Biochemist: The target is the antibiotic biosynthesis monooxygenase from a Nitrospinota bacterium.

Target sequence: MYIVMNRFQVAEGREGEFEEIWRTRDSYLKEVDGFREFNLLRGEGGDFISHTIWESKSAFEGWVGSDAFHKAHSRASETPPDIFAGPAKVSMYDVLMTQTK

Starting minibinder: GKNLAVLFLKIGNETYQILFPFDEELIEKLAKAKTPEELEKLLKELLKSVVKNGYGPKEHAEELIKEFEEKGATVKVIANLKGKTEIITQEIH

Folding the sequences together gives this model.
């Protein structure tokens, strides 16, 4: 299992606009082999994380290179760039241990 | 339409994901870059183009260029080229 997190810093007062973008756009992730789970996380102070779980690193890289990824990002230029207070950062982890209920 | 690729730019302990439009010529140049100096030049052009083309954090491209010039970078590009996934990994010091 492989986890990828995209962390966004959203400008003060623009949080609702950011949430609406995710609510109204299709990610196409359900079409992707090796995709397991997507969570959009809201923290404090404009901190947001798009959290994805993959069967493997190669599954994630297959997503990034796929037509599904291209379709999901076809409207990226329509996002007002001033909605962000800083550049998006990504972090990636191999899962060493999982516990479920 | 335009082909899209992702730049994973690691500077220090931070990794940035930058979406950019490309053509075959740009991908070919990135793959052919033989020296850190060639790759650095291409990355600066790319980051300036991202600002110009409305893909990515427009106000922050210049900050990223400054940081990578000071610290070096690990560069990974993933692109869909003619239906195939292409991966380029390079380092600048």
């Amino acid at each position: 299992m492989y986890i990828v997190m995209n962390r966004f810093q959203v400008a003060e007062g623009r949080e609702g606009e950011f949430e609406e973008i995710w609510r109204t756009r299709d990610s196409y992730l359900k079409e992707v082999d090796g995709f397991r789970e997507f969570n959009l996380l809201r923290g404090e102070g404009g901190d947001f994380i798009s959290h994805t779980i993959w069967e493997s690193k190669s599954a994630f890289e297959g997503w990034v290179g796929s037509d599904a990824f291209h379709k999901a990002h076809s409207r990226a230029s329509e996002t007002p760039p001033d909605i962000f207070a800083g550049p998006a950062k990504v972090s990636m982890y191999d899962v060493l241990m999982t516990q479920t209920k | 339409g335009k082909n899209l690729a992702v730049l994973f730019l690691k500077i220090g302990n931070e990794t940035y994901q930058i979406l950019f439009p490309f053509d075959e010529e740009l991908i070919e140049k990135l793959a052919k870059a033989k020296t850190p100096e060639e790759l650095e030049k291409l990355l600066k052009e790319l980051l300036k183009s991202v600002v110009k083309n409305g893909y990515g954090p427009k106000e922050h491209a210049e900050e990223l260029i400054k940081e990578f010039e000071e610290k070096g970078a690990t560069v990974k590009v993933i692109a869909n080229l003619k239906g195939k996934t292409e991966i380029i990994t390079q380092e600048i010091h």

Structural biologist: All structures and binding effects here are a model's predictions, and none has been measured.

Biochemist: What does Gln17Phe do in the binder's second strand?

Structural biologist: Predicted affinity increases. Gln17 touches only the target's Val90, whereas phenylalanine also reaches Asn6 and Phe69, and its backbone hydrogen-bonds to that of Ala88. The ring probably suits this largely hydrophobic spot better than a polar amide. This design becomes the current lead.

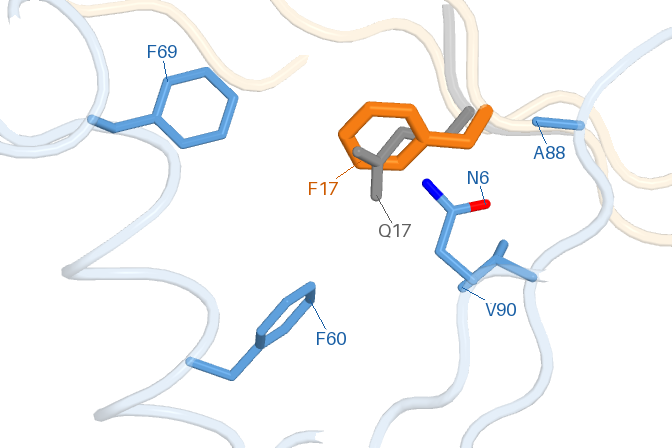
Gln17Phe near the target's Asn6, Phe60, Phe69, Ala88 and Val90, with the old side chain gray, the new one orange and target residues blue. These views use one predicted model apiece and draw its polar contacts as dashes; a bond that most other predictions lack is treated as absent in the text.

Biochemist: How about Leu4Thr + Phe8Tyr + Glu14Gln, in the first two strands?

Structural biologist: That underperforms badly in silico. The binder shifts, and position 4 trades the target's His70 and His73 for Ala76. Tyr8 keeps Val90 but loses Phe60 and Met92, while Gln14 stays against Lys89 and hydrogen-bonds to the Val90 backbone. Making the first strand more polar may loosen its hold, though the mutations are not separated.

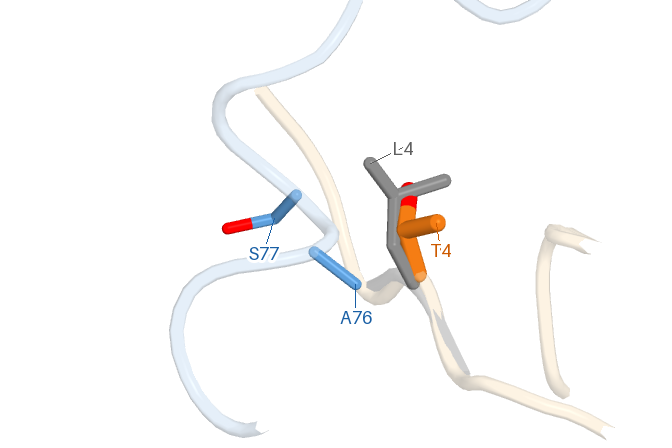
Leu4Thr near the target's Ala76 and Ser77, with the old binder laid onto the new pose.

Biochemist: And Phe17His + Leu19Met in the second strand, with Pro57Asp in a loop?

Structural biologist: The binder is less likely to bind, by the model. His17 loses the target's Phe69, although Met19 adds Ala76. Asp57 gives up proline's contact with Phe84 and only grazes Pro81. The lost aromatic pairing could matter, as could a new negative charge near the target's acidic Asp82.

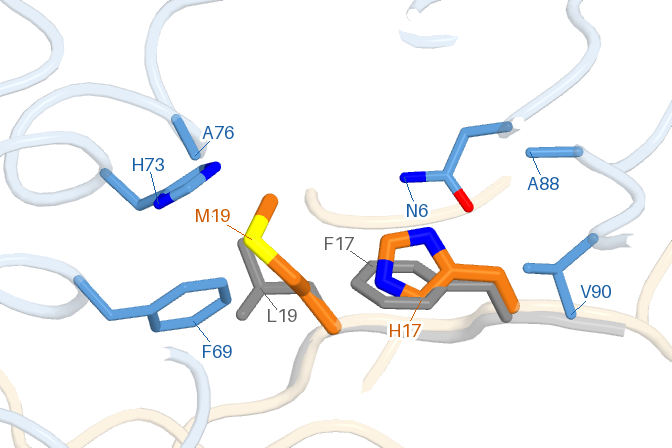
Phe17His and Leu19Met with the target's Asn6, Phe69, His73, Ala76, Ala88 and Val90.

Biochemist: What happens with Thr15Glu, also in the second strand?

Structural biologist: Predicted affinity decreases. Both side chains lie against the target's Val90, and the backbone hydrogen bond to it survives. Elsewhere, binder Pro57 gains the target's Pro87 while binder Leu64 loses it, and binder Thr85 leaves Gly65. Nothing at position 15 itself explains the drop.

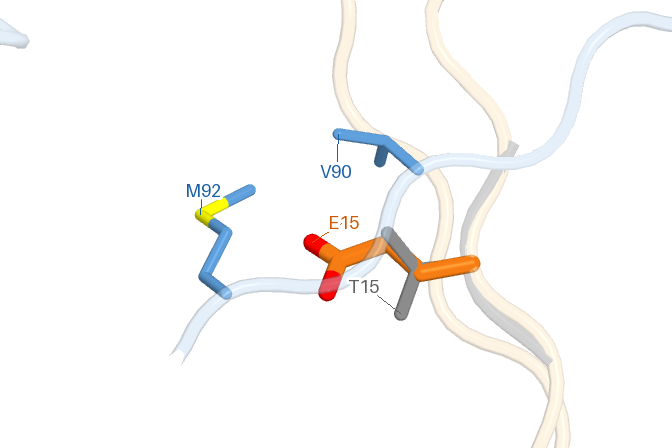
Thr15Glu beside the target's Val90 and Met92.

Biochemist: Take Lys2Gln + Asn3Lys near the N-terminus, with Tyr16Trp in the second strand.

Structural biologist: It underperforms the current lead in silico. Positions 2 and 3 meet the target's His70 much as before. Trp16 adds Ala88 to tyrosine's partners, Pro87 and Lys89, but binder Leu64 loses Pro87. The larger ring might crowd that neighbour, though no single mutation can be blamed.

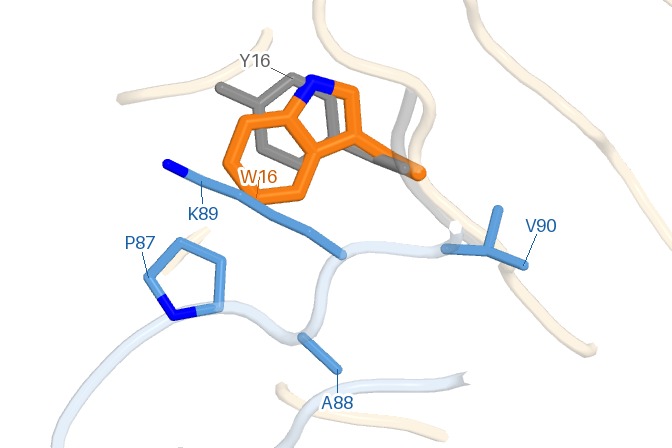
Tyr16Trp with the target's Pro87, Ala88, Lys89 and Val90.

Biochemist: What about Glu14Met on the same strand?

Structural biologist: By the model, binding becomes far less likely. Methionine rests against the target's Lys89 just as glutamate does, and binder Leu64 again loses Pro87. The contacts hardly account for so large a fall, but a hydrophobic side chain may be a poor neighbour for that lysine's charge.

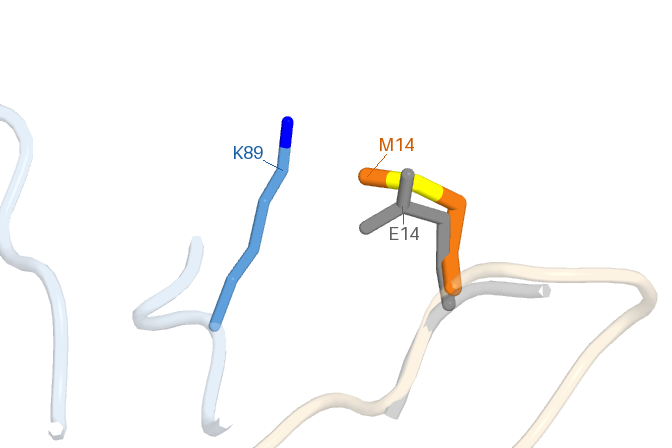
Glu14Met next to the target's Lys89.

Biochemist: Back in the loop, how does Pro57Lys fare?

Structural biologist: It outperforms the current lead in silico and replaces it. Position 57 moves from the target's Phe84 to Pro81. A long, flexible, positive side chain plausibly suits this region because the target's Asp82 is next door, although no salt bridge appears.

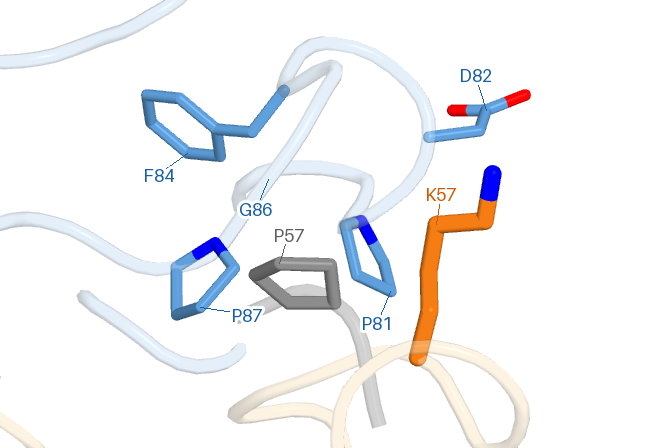
Pro57Lys with the target's Pro81, Asp82, Phe84, Gly86 and Pro87.

Biochemist: Next is Phe17Trp + Leu64Val + Asn80Phe, in the second strand, third helix and third strand.

Structural biologist: Predicted affinity decreases, despite a broader interface. Trp17 additionally reaches the target's Phe60, Trp63 and Val64, and binder Val64 keeps Pro87. Phe80 spreads from Gly65 onto Ser66 and His70, but forfeits asparagine's hydrogen bond to the Gly65 backbone. That loss, or strain from the bulky rings, may outweigh the extra contact.

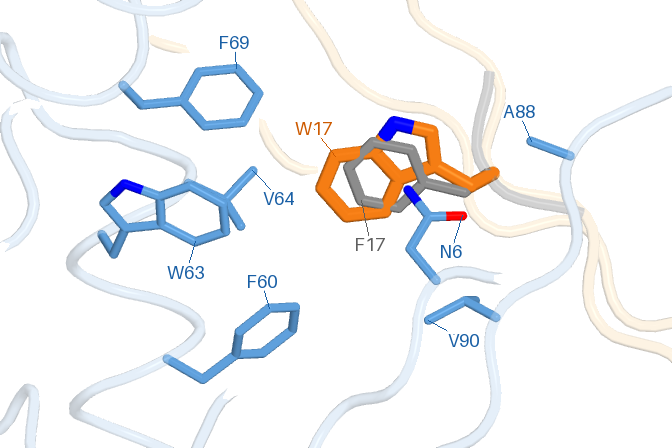
Phe17Trp among the target's Asn6, Phe60, Trp63, Val64, Phe69, Ala88 and Val90.

Biochemist: Suppose the step is Thr15Glu + Leu39Val + Leu46Ile, the latter two in the second helix.

Structural biologist: The design is more likely to bind, by the model, and all three carry forward. Glu15 keeps threonine's contacts with the target's Val90, and positions 39 and 46 have no stable target contact before or after. Binder Glu14 gains a salt bridge to Lys89, while binder Phe8 loses Val90. Thr15Glu alone lowered predicted affinity in an earlier lead, so the helix mutations may help by adjusting the binder's own packing, but their effect is not isolated.

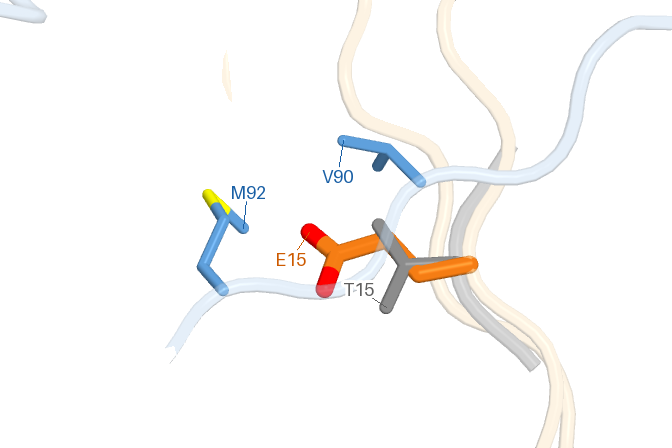
Thr15Glu near the target's Val90 and Met92.

Biochemist: What does Lys57Arg do in the binder's loop?

Structural biologist: Predicted affinity is essentially unchanged, so lysine stays. Both residues lie against the target's Pro81 and Asp82, and arginine adds a hydrogen bond to the Phe84 backbone without evident benefit. Either long, positive side chain seems to serve.

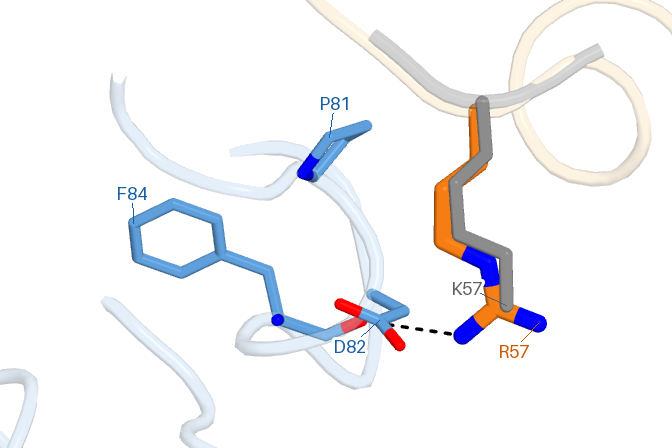
Lys57Arg with the target's Pro81, Asp82 and Phe84.

Biochemist: And Glu14Gln by itself?

Structural biologist: It performs about the same in silico and is not kept. Glutamine loses the salt bridge to the target's Lys89 but stays in contact. Taken with the methionine result, this suggests that polarity matters more here than charge. It also points toward the first-strand mutations as the trouble in Leu4Thr + Phe8Tyr + Glu14Gln.

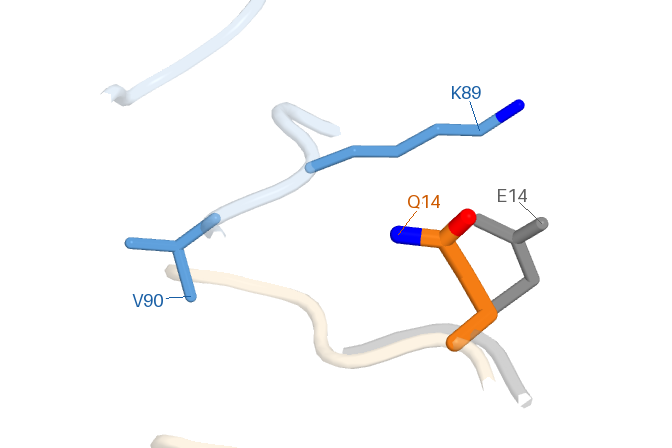
Glu14Gln beside the target's Lys89 and Val90.

Biochemist: Consider Val6Ile + Glu15Leu + Leu19Tyr, across the first two strands.

Structural biologist: Predicted affinity decreases sharply. Ile6 and Leu15 keep their predecessors' contacts, but Tyr19 loses the target's Phe69 while gaining a hydrogen bond to His73. Binder Phe17 loses both Asn6 and its backbone bond to Ala88, and binder Lys57 leaves Asp82. The added bulk may push the second strand out of place.

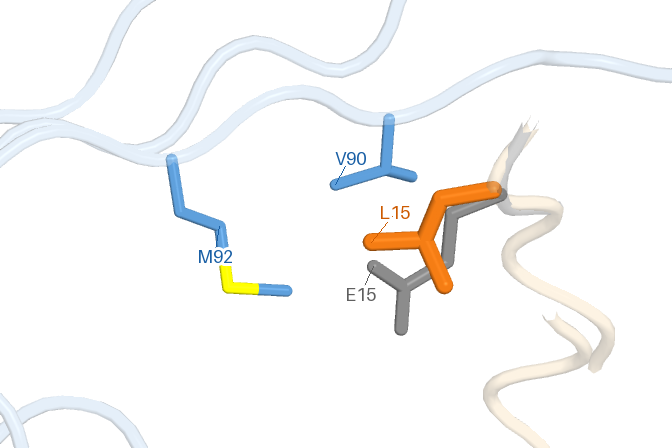
Glu15Leu near the target's Val90 and Met92.

Biochemist: What comes of Ile78Tyr in the third strand?

Structural biologist: This one underperforms in silico. Tyrosine keeps isoleucine's contacts with the target's Glu61 and Val64 and adds a hydrogen bond to Glu61. However, binder Lys76 loses its salt bridge to that glutamate, binder Ile87 loses touch with it, and binder Asn80 no longer nestles against Gly65. The ring seems to win its bond at its neighbours' expense.

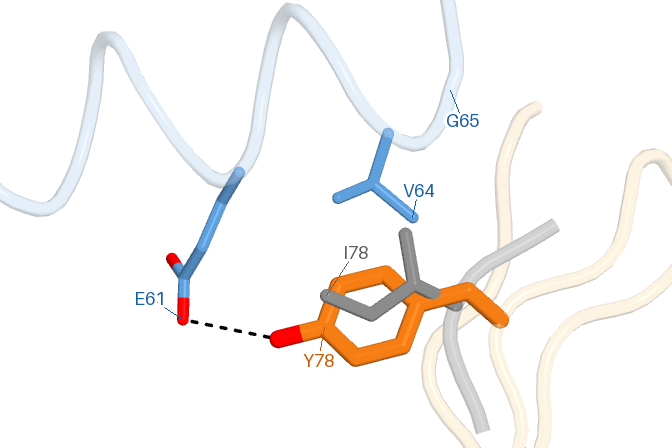
Ile78Tyr with the target's Glu61, Val64 and Gly65.

Biochemist: How about Lys2Tyr + Leu4Glu + Tyr16Arg, at the N-terminus and in the first two strands?

Structural biologist: The model makes binding much less likely. Position 2 swaps a faint contact with the target's His70 for one with Ser74, and Glu4 keeps His73 but loses His70. Arg16 merely skims the stretch from Pro87 to Val90, where tyrosine sat firmly on Pro87 and Lys89. Binder Phe17 and His60 also lose their hydrogen bonds to the Ala88 and Ala85 backbones. The new charges probably fit poorly, especially arginine beside Lys89, though the blame cannot be divided.

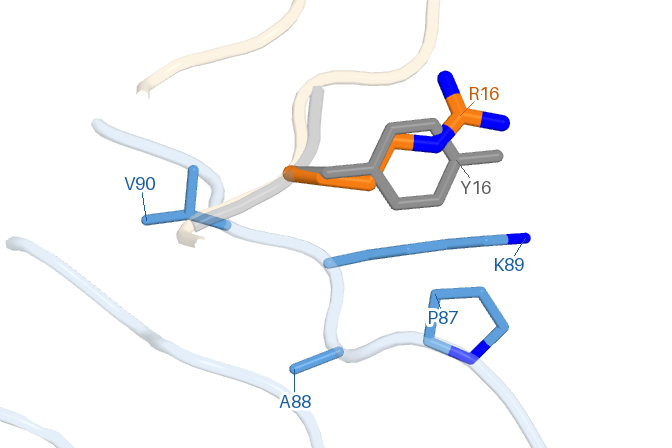
Tyr16Arg with the target's Pro87, Ala88, Lys89 and Val90.

Biochemist: What is the effect of Asn53Gln in the second helix?

Structural biologist: Predicted affinity holds roughly steady, and the current lead stands. Either amide only brushes the target's Ser77, so the extra length has little to act on.

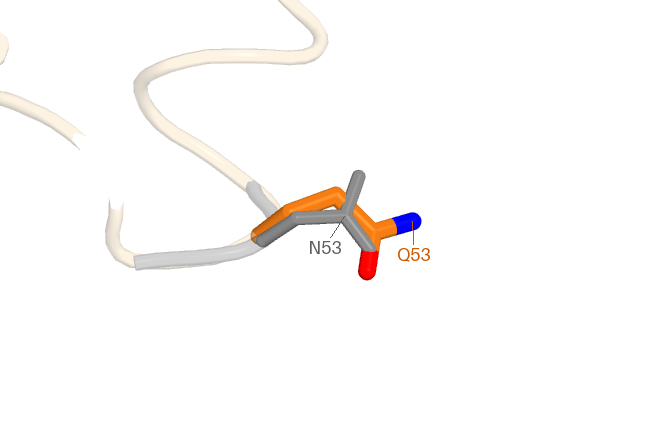
Asn53Gln, with no target residue close enough to be drawn.

Biochemist: And Glu69Leu in the third helix?

Structural biologist: It is about as likely to bind, by the model, and is not adopted. Neither residue makes lasting contact with the target, which probably explains why removing the charge matters so little.

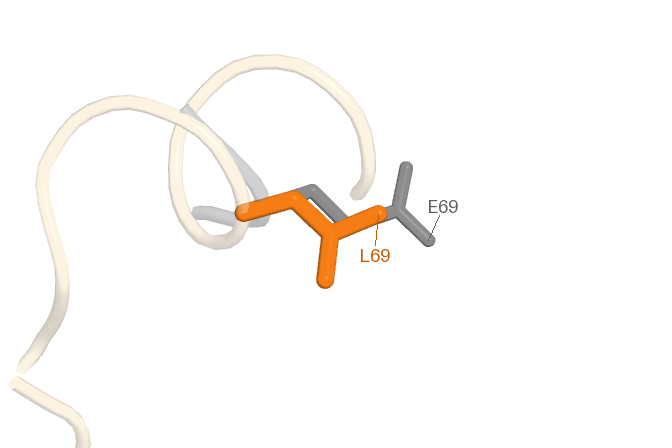
Glu69Leu, with no target residue near enough to show.

Biochemist: Which design comes out best overall?

Structural biologist: The one carrying Thr15Glu + Gln17Phe + Leu39Val + Leu46Ile + Pro57Lys. It far outperforms the starting binder in silico, and its interface is predicted with confidence.

Final sequence: GKNLAVLFLKIGNEEYFILFPFDEELIEKLAKAKTPEEVEKLLKEILKSVVKNGYGKKEHAEELIKEFEEKGATVKVIANLKGKTEIITQEIH

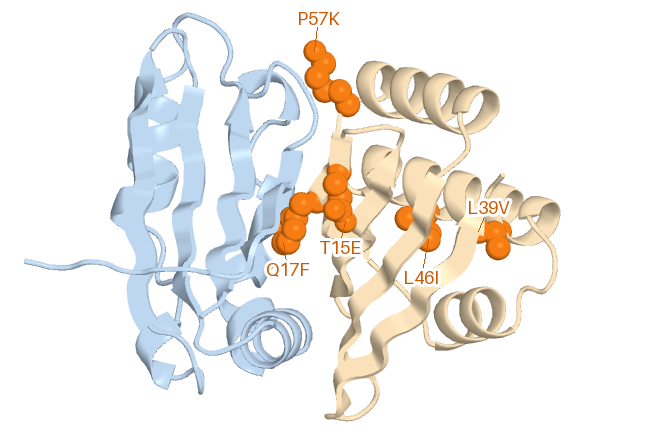
The final complex, with the target pale blue, the binder pale orange and the side chains that differ from the start as orange spheres.

Biochemist: So what does this target want from a binder?

Structural biologist: The predictions favor a strand whose backbone pairs with the target's Val90 and Ala88, through binder positions 15 and 17. Phenylalanine at 17, against the target's Phe69 and Val90, is the clearest gain. The best design surrounds it with hydrophobic Leu4, Val6, Phe8 and Leu19, covering the target's Phe60, Val64, Phe69, His70, His73 and Met92, and sets Tyr16 on the target's Pro87 and Lys89.

At the edges, they favor a polar residue at binder position 14 beside the target's Lys89, and lysine or arginine at 57 near its Pro81 and Asp82. Compact isoleucine at 78 leaves binder Lys76 free to pair with the target's Glu61. The binder's Asn80 and His60 supply hydrogen bonds to the target's backbone that look worth preserving.

They disfavor methionine at 14 and tyrosine at 78. With less certainty, since those mutations come in groups, they also disfavor polar replacements at 4 and 8, arginine at 16, and bulkier rings at 16, 17, 19 and 80. An extra contact is often a poor trade when it disturbs those already in place.